The target was a VOC domain-containing protein from a Candidatus Bathyarchaeota archaeon.

Target sequence: MTEESYFCHMIIPSKDYEKSKIFYKNVFNWKVQEQPGTSHIDILPQSGKGISAELDADEAVVVPSIYTTDIDAKLKLIEEFGGKILQGRTIIGNETQLGSFALFEDSNGNKMCLYSEEKMNENEN

Starting nanobody, numbered sequentially along the chain: EVQLVESGGGLVQPGGSLRLSCAASGFPFSGYYMAWFRQAPGKEREFVAESSRKGRAYYGASVVGRFTMSRDDSKNTVYLQMNSLRAEDTAVYYCAATDGVMRRFGYYYWGQGTLVTVSS

Here is the predicted structure of the unmutated complex.
């Protein structure tokens, strides 16, 4: 039995990273984590409760990620129930297994991501 | 198969210029952040420049004002124009890529690198 799927991450549009950092830090007292030497910025509660979000200047809409254990099976169901695959199952990285992801639109056209840490197709045969 | 192939490295005098190229294949290029990193002998890999999916460029403090990154989605290629080169710019320069929605895992596609030597 695979575990229930759940939201694990989101991308929040931000046309002004400095304004967004100030907003989330002062309104919610959240952590603002910047990876040194990149434009990568995460926000999350001090406790680490819930999910983290990444700020992104290129996205026009919030993009949620859903963790699931079998991306290929979910992609079939997504198309069956009126969704659209934007990018099929893609392994993260060349030489190490960091997991895989896919991009889709749900039945109302909302952009979404699937993520899995395991290659469930190999394990489930 | 994903491939990132850097070119344009070489020997150049201080104050000179070089232009690096990175040709990419095997992934949907327009959906990916592209970056340049460099590594000098005995040092940790250092961020140089990054291009968002829409071409917004970000630079490391050591190169801002001297280097310009650009991308051409029609050719699946990114460029690094390096001006006013200094001896401390000597390094192997690596092209890297990450998907715009999976950036939290860092850059996960890497080229083999091209050597830039700045020496009089």
């Amino acid at each position: 039995m695979t575990e229930e799927s759940y939201f694990c991450h989101m991308i929040i549009p931000s046309k002004d990273y400095e304004k967004s950092k100030i907003f989330y830090k002062n309104v919610f007292n959240w952590k603002v984590q910047e990876q040194p030497g990149t434009s990568h910025i995460d926000i999350l509660p001090q406790s680490g409760k819930g999910i983290s979000a990444e700020l992104d200047a290129d996205e026009a809409v919030v993009v949620p990620s859903i963790y699931t254990t079998d991306i290929d099976a979910k992609l079939k169901l997504i198309e069956e129930f009126g969704g659209k695959i934007l990018q099929g199952r893609t392994i993260i990285g060349n030489e190490t297994q960091l997991g895989s992801f896919a991009l889709f639109e749900d039945s109302n056209g909302n952009k979404m991501c699937l993520y899995s840490e395991e290659k469930m197709n190999e394990n489930e045969n | 198969e994903v491939q990132l192939v850097e070119s344009g490295g070489g020997l150049v005098q201080p104050g000179g210029s070089l232009r690096l190229s990175c040709a990419a294949s095997g992934f949907p290029f327009s959906g990916y952040y592209m970056a340049w990193f460099r590594q000098a002998p005995g040092k940790e890999r250092e961020f140089v420049a990054e291009s968002s999916r829409k071409g917004r460029a970000y630079y490391g403090a050591s190169v801002v004002g001297r280097f310009t990154m650009s991308r051409d989605d029609s050719k699946n290629t990114v460029y690094l124009q390096m001006n006013s080169l200094r001896a401390e710019d000597t390094a192997v320069y690596y092209c890297a890529a990450t998907d715009g929605v999976m950036r939290r895992f860092g850059y996960y596609y890497w080229g083999q690198g091209t050597l830039v030597t700045v020496s009089s």

All structures and binding outcomes here were computational predictions, and none was measured.

The first candidate, Y33R in CDR1, had far lower predicted binding strength than the starting design, which served as the reference. The tyrosine had hydrogen-bonded to target D56. Arginine might seem a natural partner for an aspartate, but this complex could not be modelled reliably, so its contacts were unknown.

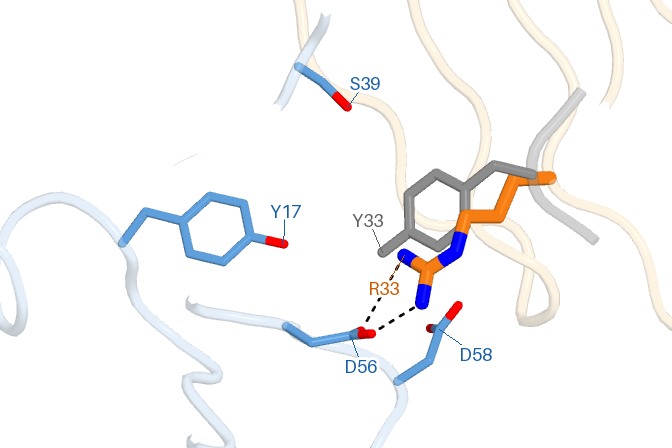
Y33R near target Y17, S39, D56 and D58, with the old side chain gray, the new one orange and target residues blue. Here and below, any dashes link polar atoms that lie close in one sampled model; the description keeps to bonds found in a majority of the models.

Grafting R104W onto the reference loosened its predicted grip. This CDR3 arginine had both touched and hydrogen-bonded to target H9. Tryptophan stayed against H9 and reached target Y115 but lost the bond, suggesting that extra aromatic surface did not make up for the polar contact.

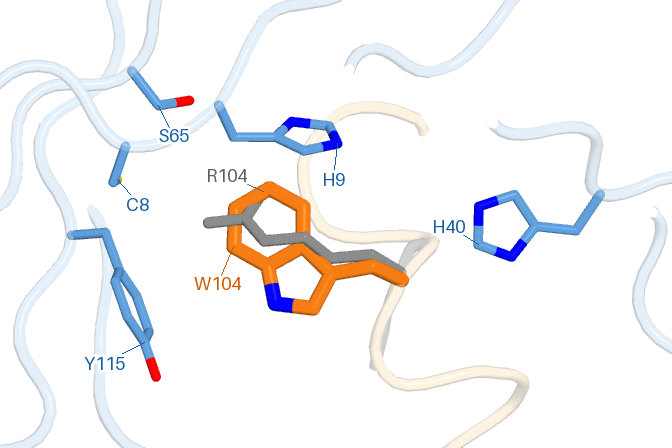
R104W among target C8, H9, H40, S65 and Y115.

The candidate combining R53T, D99A and Y108L was modelled as a stronger binder and became the reference. In CDR2, threonine gave up the arginine's salt bridges to target D56, D58 and E59, but escaped the like charge of target K111. It kept the backbone hydrogen bond to D58 and added a side-chain bond. In CDR3, alanine still met target F101, without holding a carboxylate against the ring, while leucine retained target I92 and G93 and reached L98. Any of these edits could have helped.

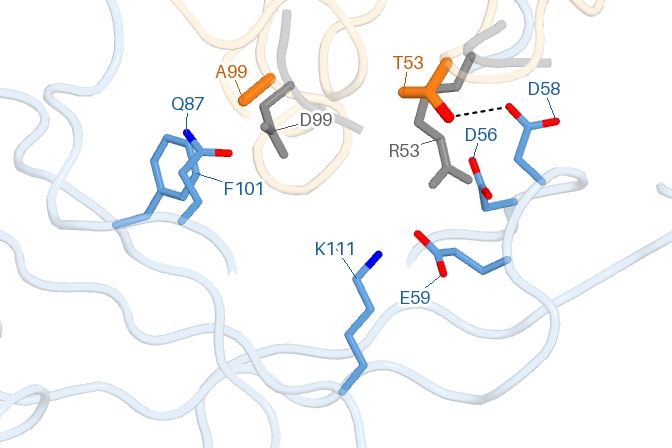
R53T and D99A with target D56, D58, E59, Q87, F101 and K111.

T53D was predicted to make the binder stick much less tightly. The threonine's hydrogen bonds to target D58 disappeared, and the aspartate only grazed that residue. Neighbouring binder K54 also lost its backbone bond to D58. Repulsion between the carboxylates probably displaced this part of CDR2.

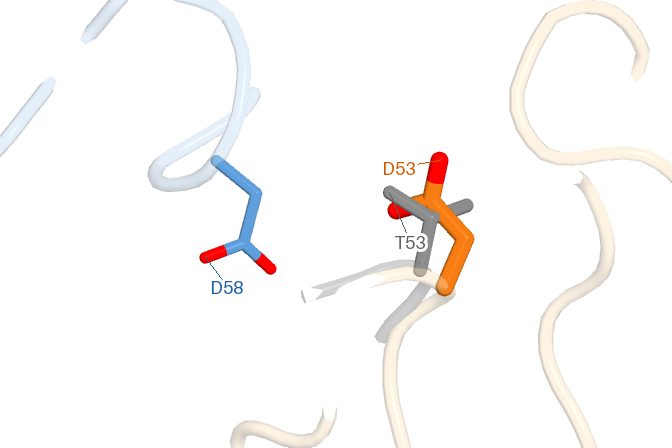
T53D beside target D58.

With L108F, computed binding strength rose above that of the reference, and the edit was kept. Phenylalanine lay against target I92 and G93, as leucine had, but no longer reached L98, and binder Y109 lost a hydrogen bond to the G93 backbone. The contacts alone did not explain the gain, though a flat, nonpolar ring may have fitted well over the glycine.

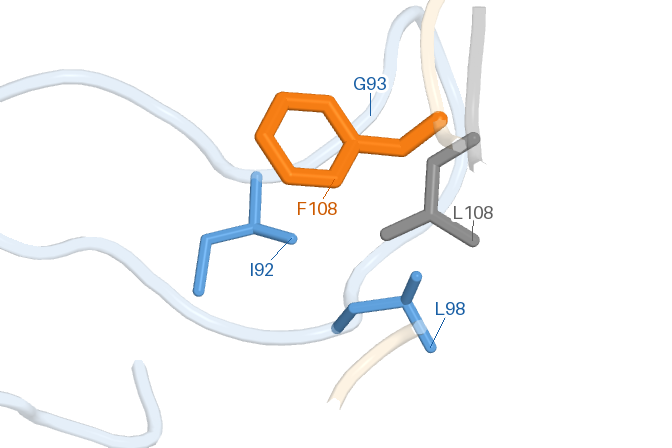
L108F with target I92, G93 and L98.

Adding Y33R, F108I and Y109P together greatly weakened the modelled grip. R33 traded the tyrosine's bond to target D56 for a hydrogen bond to S39 and a salt bridge to D58. Isoleucine touched target G93 and L98 but left I92, and proline lost the tyrosine's contact with G93. Y33R had already been costly alone, so the other edits could not be judged.

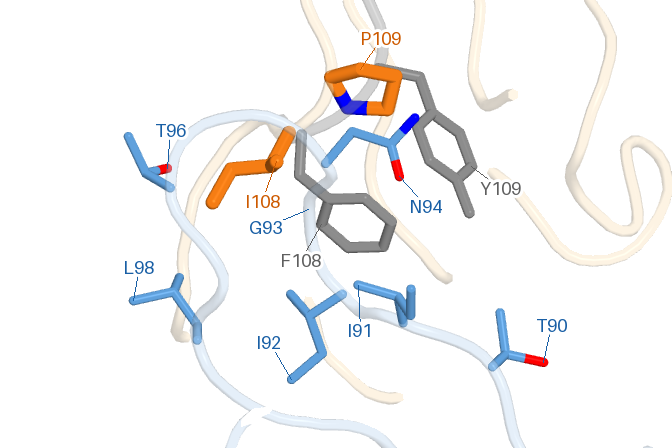
F108I and Y109P near target T90, I91, I92, G93, N94, T96 and L98.

The candidate carrying T53R, A99F and R104L appeared a much weaker binder in the model, which found no dependable placement for it. The edits replaced residues that had hydrogen-bonded to target D58 and H9, and put a bulky ring where alanine had met target F101. The starting design had accommodated R53, so that reversion alone seemed an unlikely explanation.

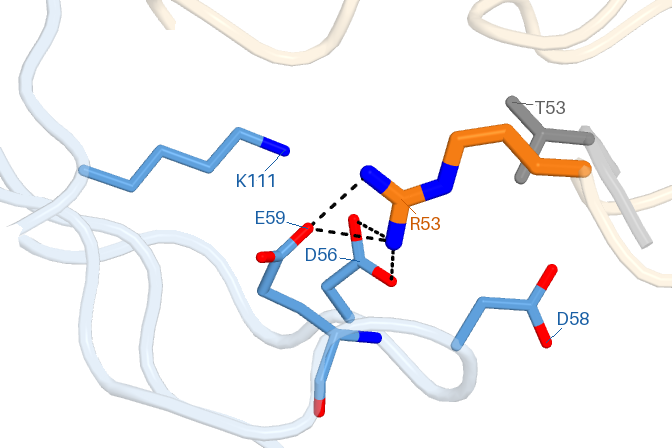
T53R near target D56, D58, E59 and K111.

G100R was expected to make the binder hold on more tightly, and this candidate became the reference. The CDR3 glycine had only brushed target I11. Arginine lay along target I11, D56, D58 and E59 and formed salt bridges with D56 and E59. Reaching this acidic patch apparently outweighed the nearby positive charge of target K111.

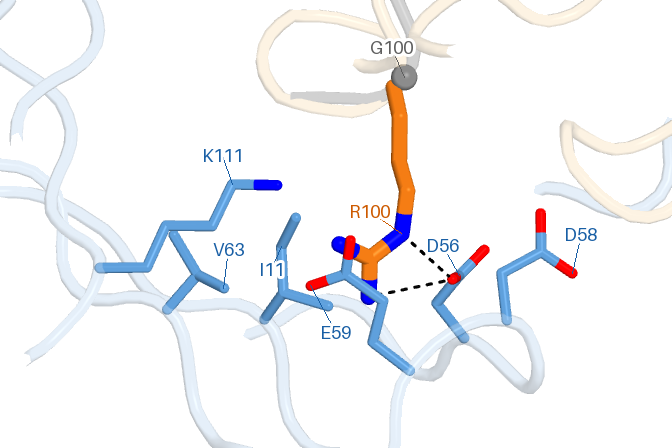
G100R among target I11, D56, D58, E59, V63 and K111.

Predicted binding for F105W fell far below the reference. The CDR3 phenylalanine had nestled against target I92, L98 and Y115, whereas tryptophan retained only Y115. Binder R100 also lost its salt bridge to target D56 and its contacts with I11 and D58. The larger ring probably fitted poorly and shifted the loop.

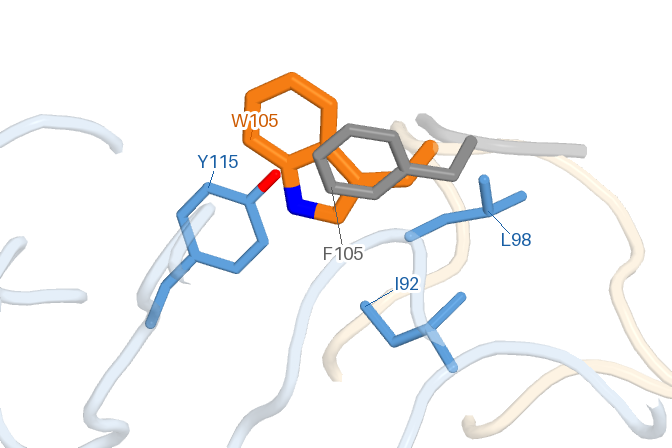
F105W with target I92, L98 and Y115.

Introducing Y33A sharply loosened the predicted grip. Alanine could not replace the hydrogen bond to target D56 and made no lasting contact, while binder R100 came away from target I11 and D58. New contacts from binder Y109 to target I91 and G93 did not compensate. The tyrosine may therefore have helped position CDR3 as well as bonding directly.

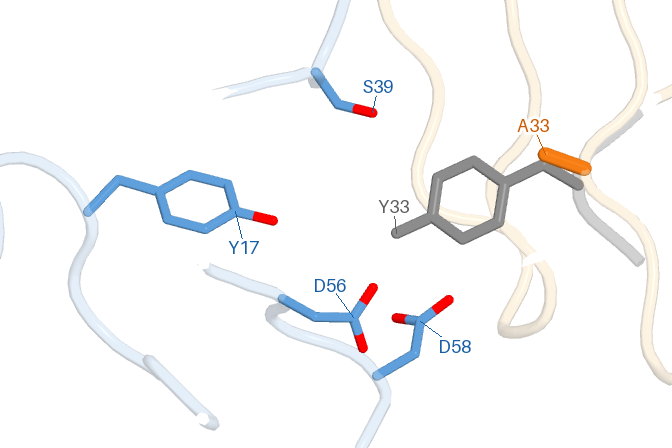
Y33A near target Y17, S39, D56 and D58.

The combination of Y33N, R100K and F105Y was modelled as a far weaker binder. Asparagine, polar but short, lost the bond to target D56. Lysine preserved the salt bridges to target D56 and E59 but not the arginine's contact with I11 and D58. Y105 gained a hydrogen bond to target Y115 and lost L98. Removing Y33 might have sufficed, but these edits were not separated.

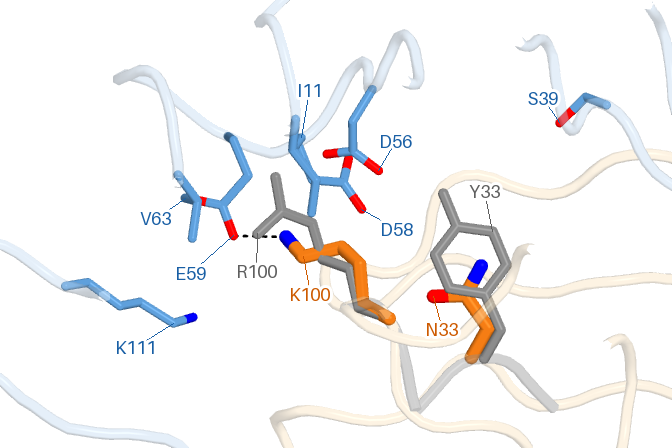
R100K and Y33N with target I11, S39, D56, D58, E59, V63 and K111.

Together, R100P, F108L and Y109R were predicted to make the binder stick much less well. Proline barely reached the acidic patch and formed no salt bridges. Leucine touched target I92 and F101 but left G93, and R109 hydrogen-bonded to the target I91 backbone. The candidate gave up both R100 and F108, each an earlier gain, which plausibly accounted for the drop.

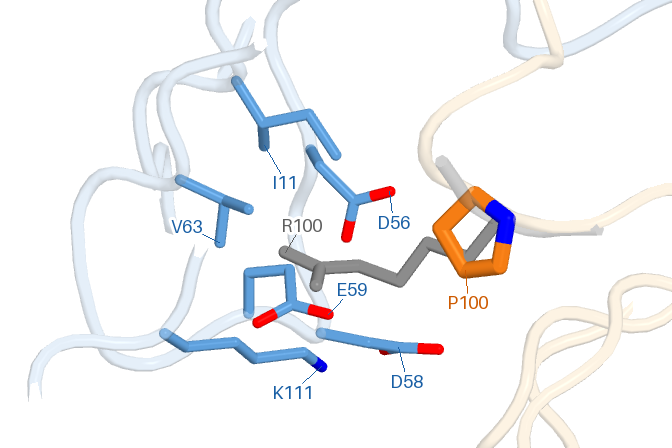
R100P near target I11, D56, D58, E59, V63 and K111.

Computed binding strength for A99I was much lower than for the reference. Isoleucine still touched target F101, but the surroundings suffered: binder Y32 lost its hydrogen bond to target Q87, binder R100 its contact with target D58, and binder R103 its salt bridge to target D56. The branched side chain probably needed more room than this site offered.

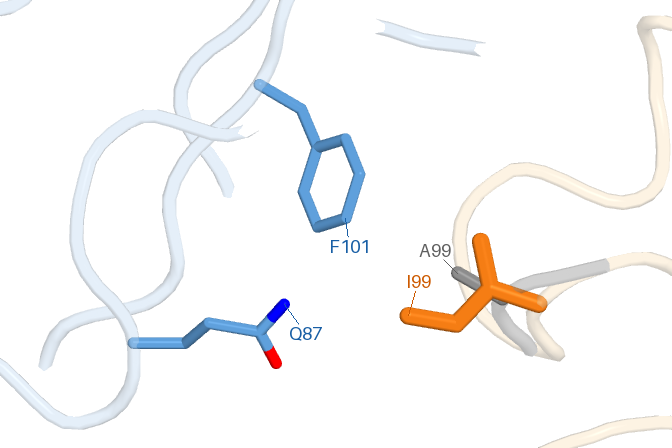
A99I beside target Q87 and F101.

Placing Y32Q on the reference reduced its predicted hold on the target. The CDR1 tyrosine had hydrogen-bonded to target Q87. Glutamine can make such bonds too, but found no stable partner, perhaps because it lacked the ring's reach and rigidity.

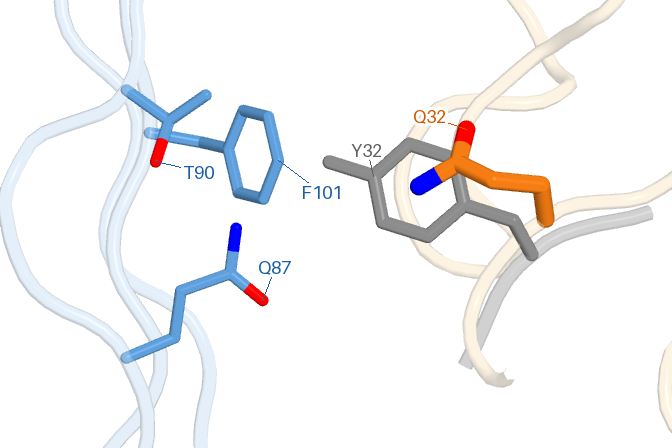
Y32Q near target Q87, T90 and F101.

The candidate with P28L, T53K and R104Y was computed to be a much weaker binder and yielded no trustworthy complex. In the reference, the CDR1 proline had rested against target Q87, while the threonine and arginine had hydrogen-bonded to target D58 and H9. Without a reliable structure, the loss could not be assigned among the edits.

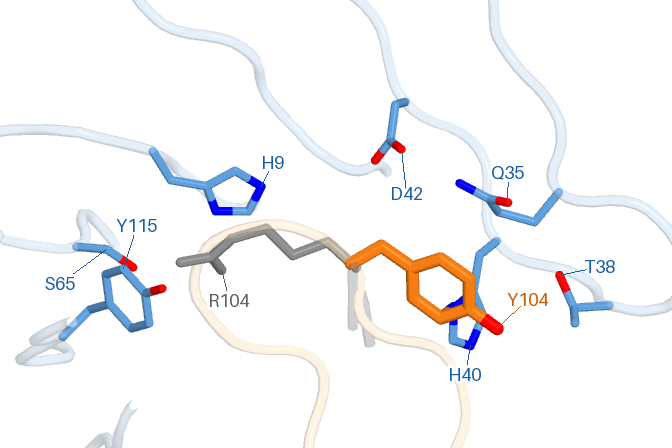
R104Y among target H9, Q35, T38, H40, D42, S65 and Y115.

The best design overall thus carried R53T, D99A, G100R and Y108F, the last reached by way of leucine. It was predicted to bind far better than the starting nanobody, with a confidently modelled interface.

Final sequence: EVQLVESGGGLVQPGGSLRLSCAASGFPFSGYYMAWFRQAPGKEREFVAESSTKGRAYYGASVVGRFTMSRDDSKNTVYLQMNSLRAEDTAVYYCAATARVMRRFGYFYWGQGTLVTVSS

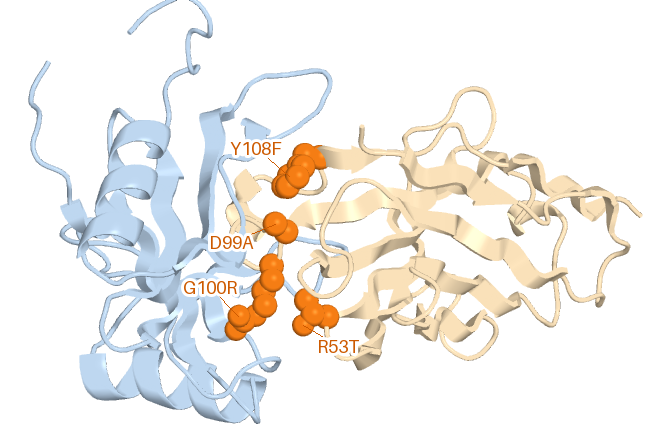
The final complex, with the target pale blue, the binder pale orange and side chains that differ from the start as orange spheres.

The predictions favored a binder that met the target's acidic D56, D58 and E59 with well-placed partners: tyrosine at binder position 33 for D56, serine at 52 and threonine at 53 for D58, and arginine at 100 for D56 and E59. Positive charge was not useful everywhere, since arginine fared badly at 33 and was dispensable at 53. Nearby polar contacts came from binder R104 to target H9, binder Y32 to target Q87, and the unedited binder E50 and R103 to target S39, with R103 also bridging to target E54 and D56.

On the target's nonpolar surface, around I92, L98, F101 and Y115, the predictions favored a close fit over bulk: alanine at binder position 99 and phenylalanine at 105 and 108, alongside the unedited V101 and M102. They argued against replacing binder Y32 or Y33, putting an acid at 53, crowding 99 with a larger hydrophobic side chain, or using tryptophan at 104 or 105.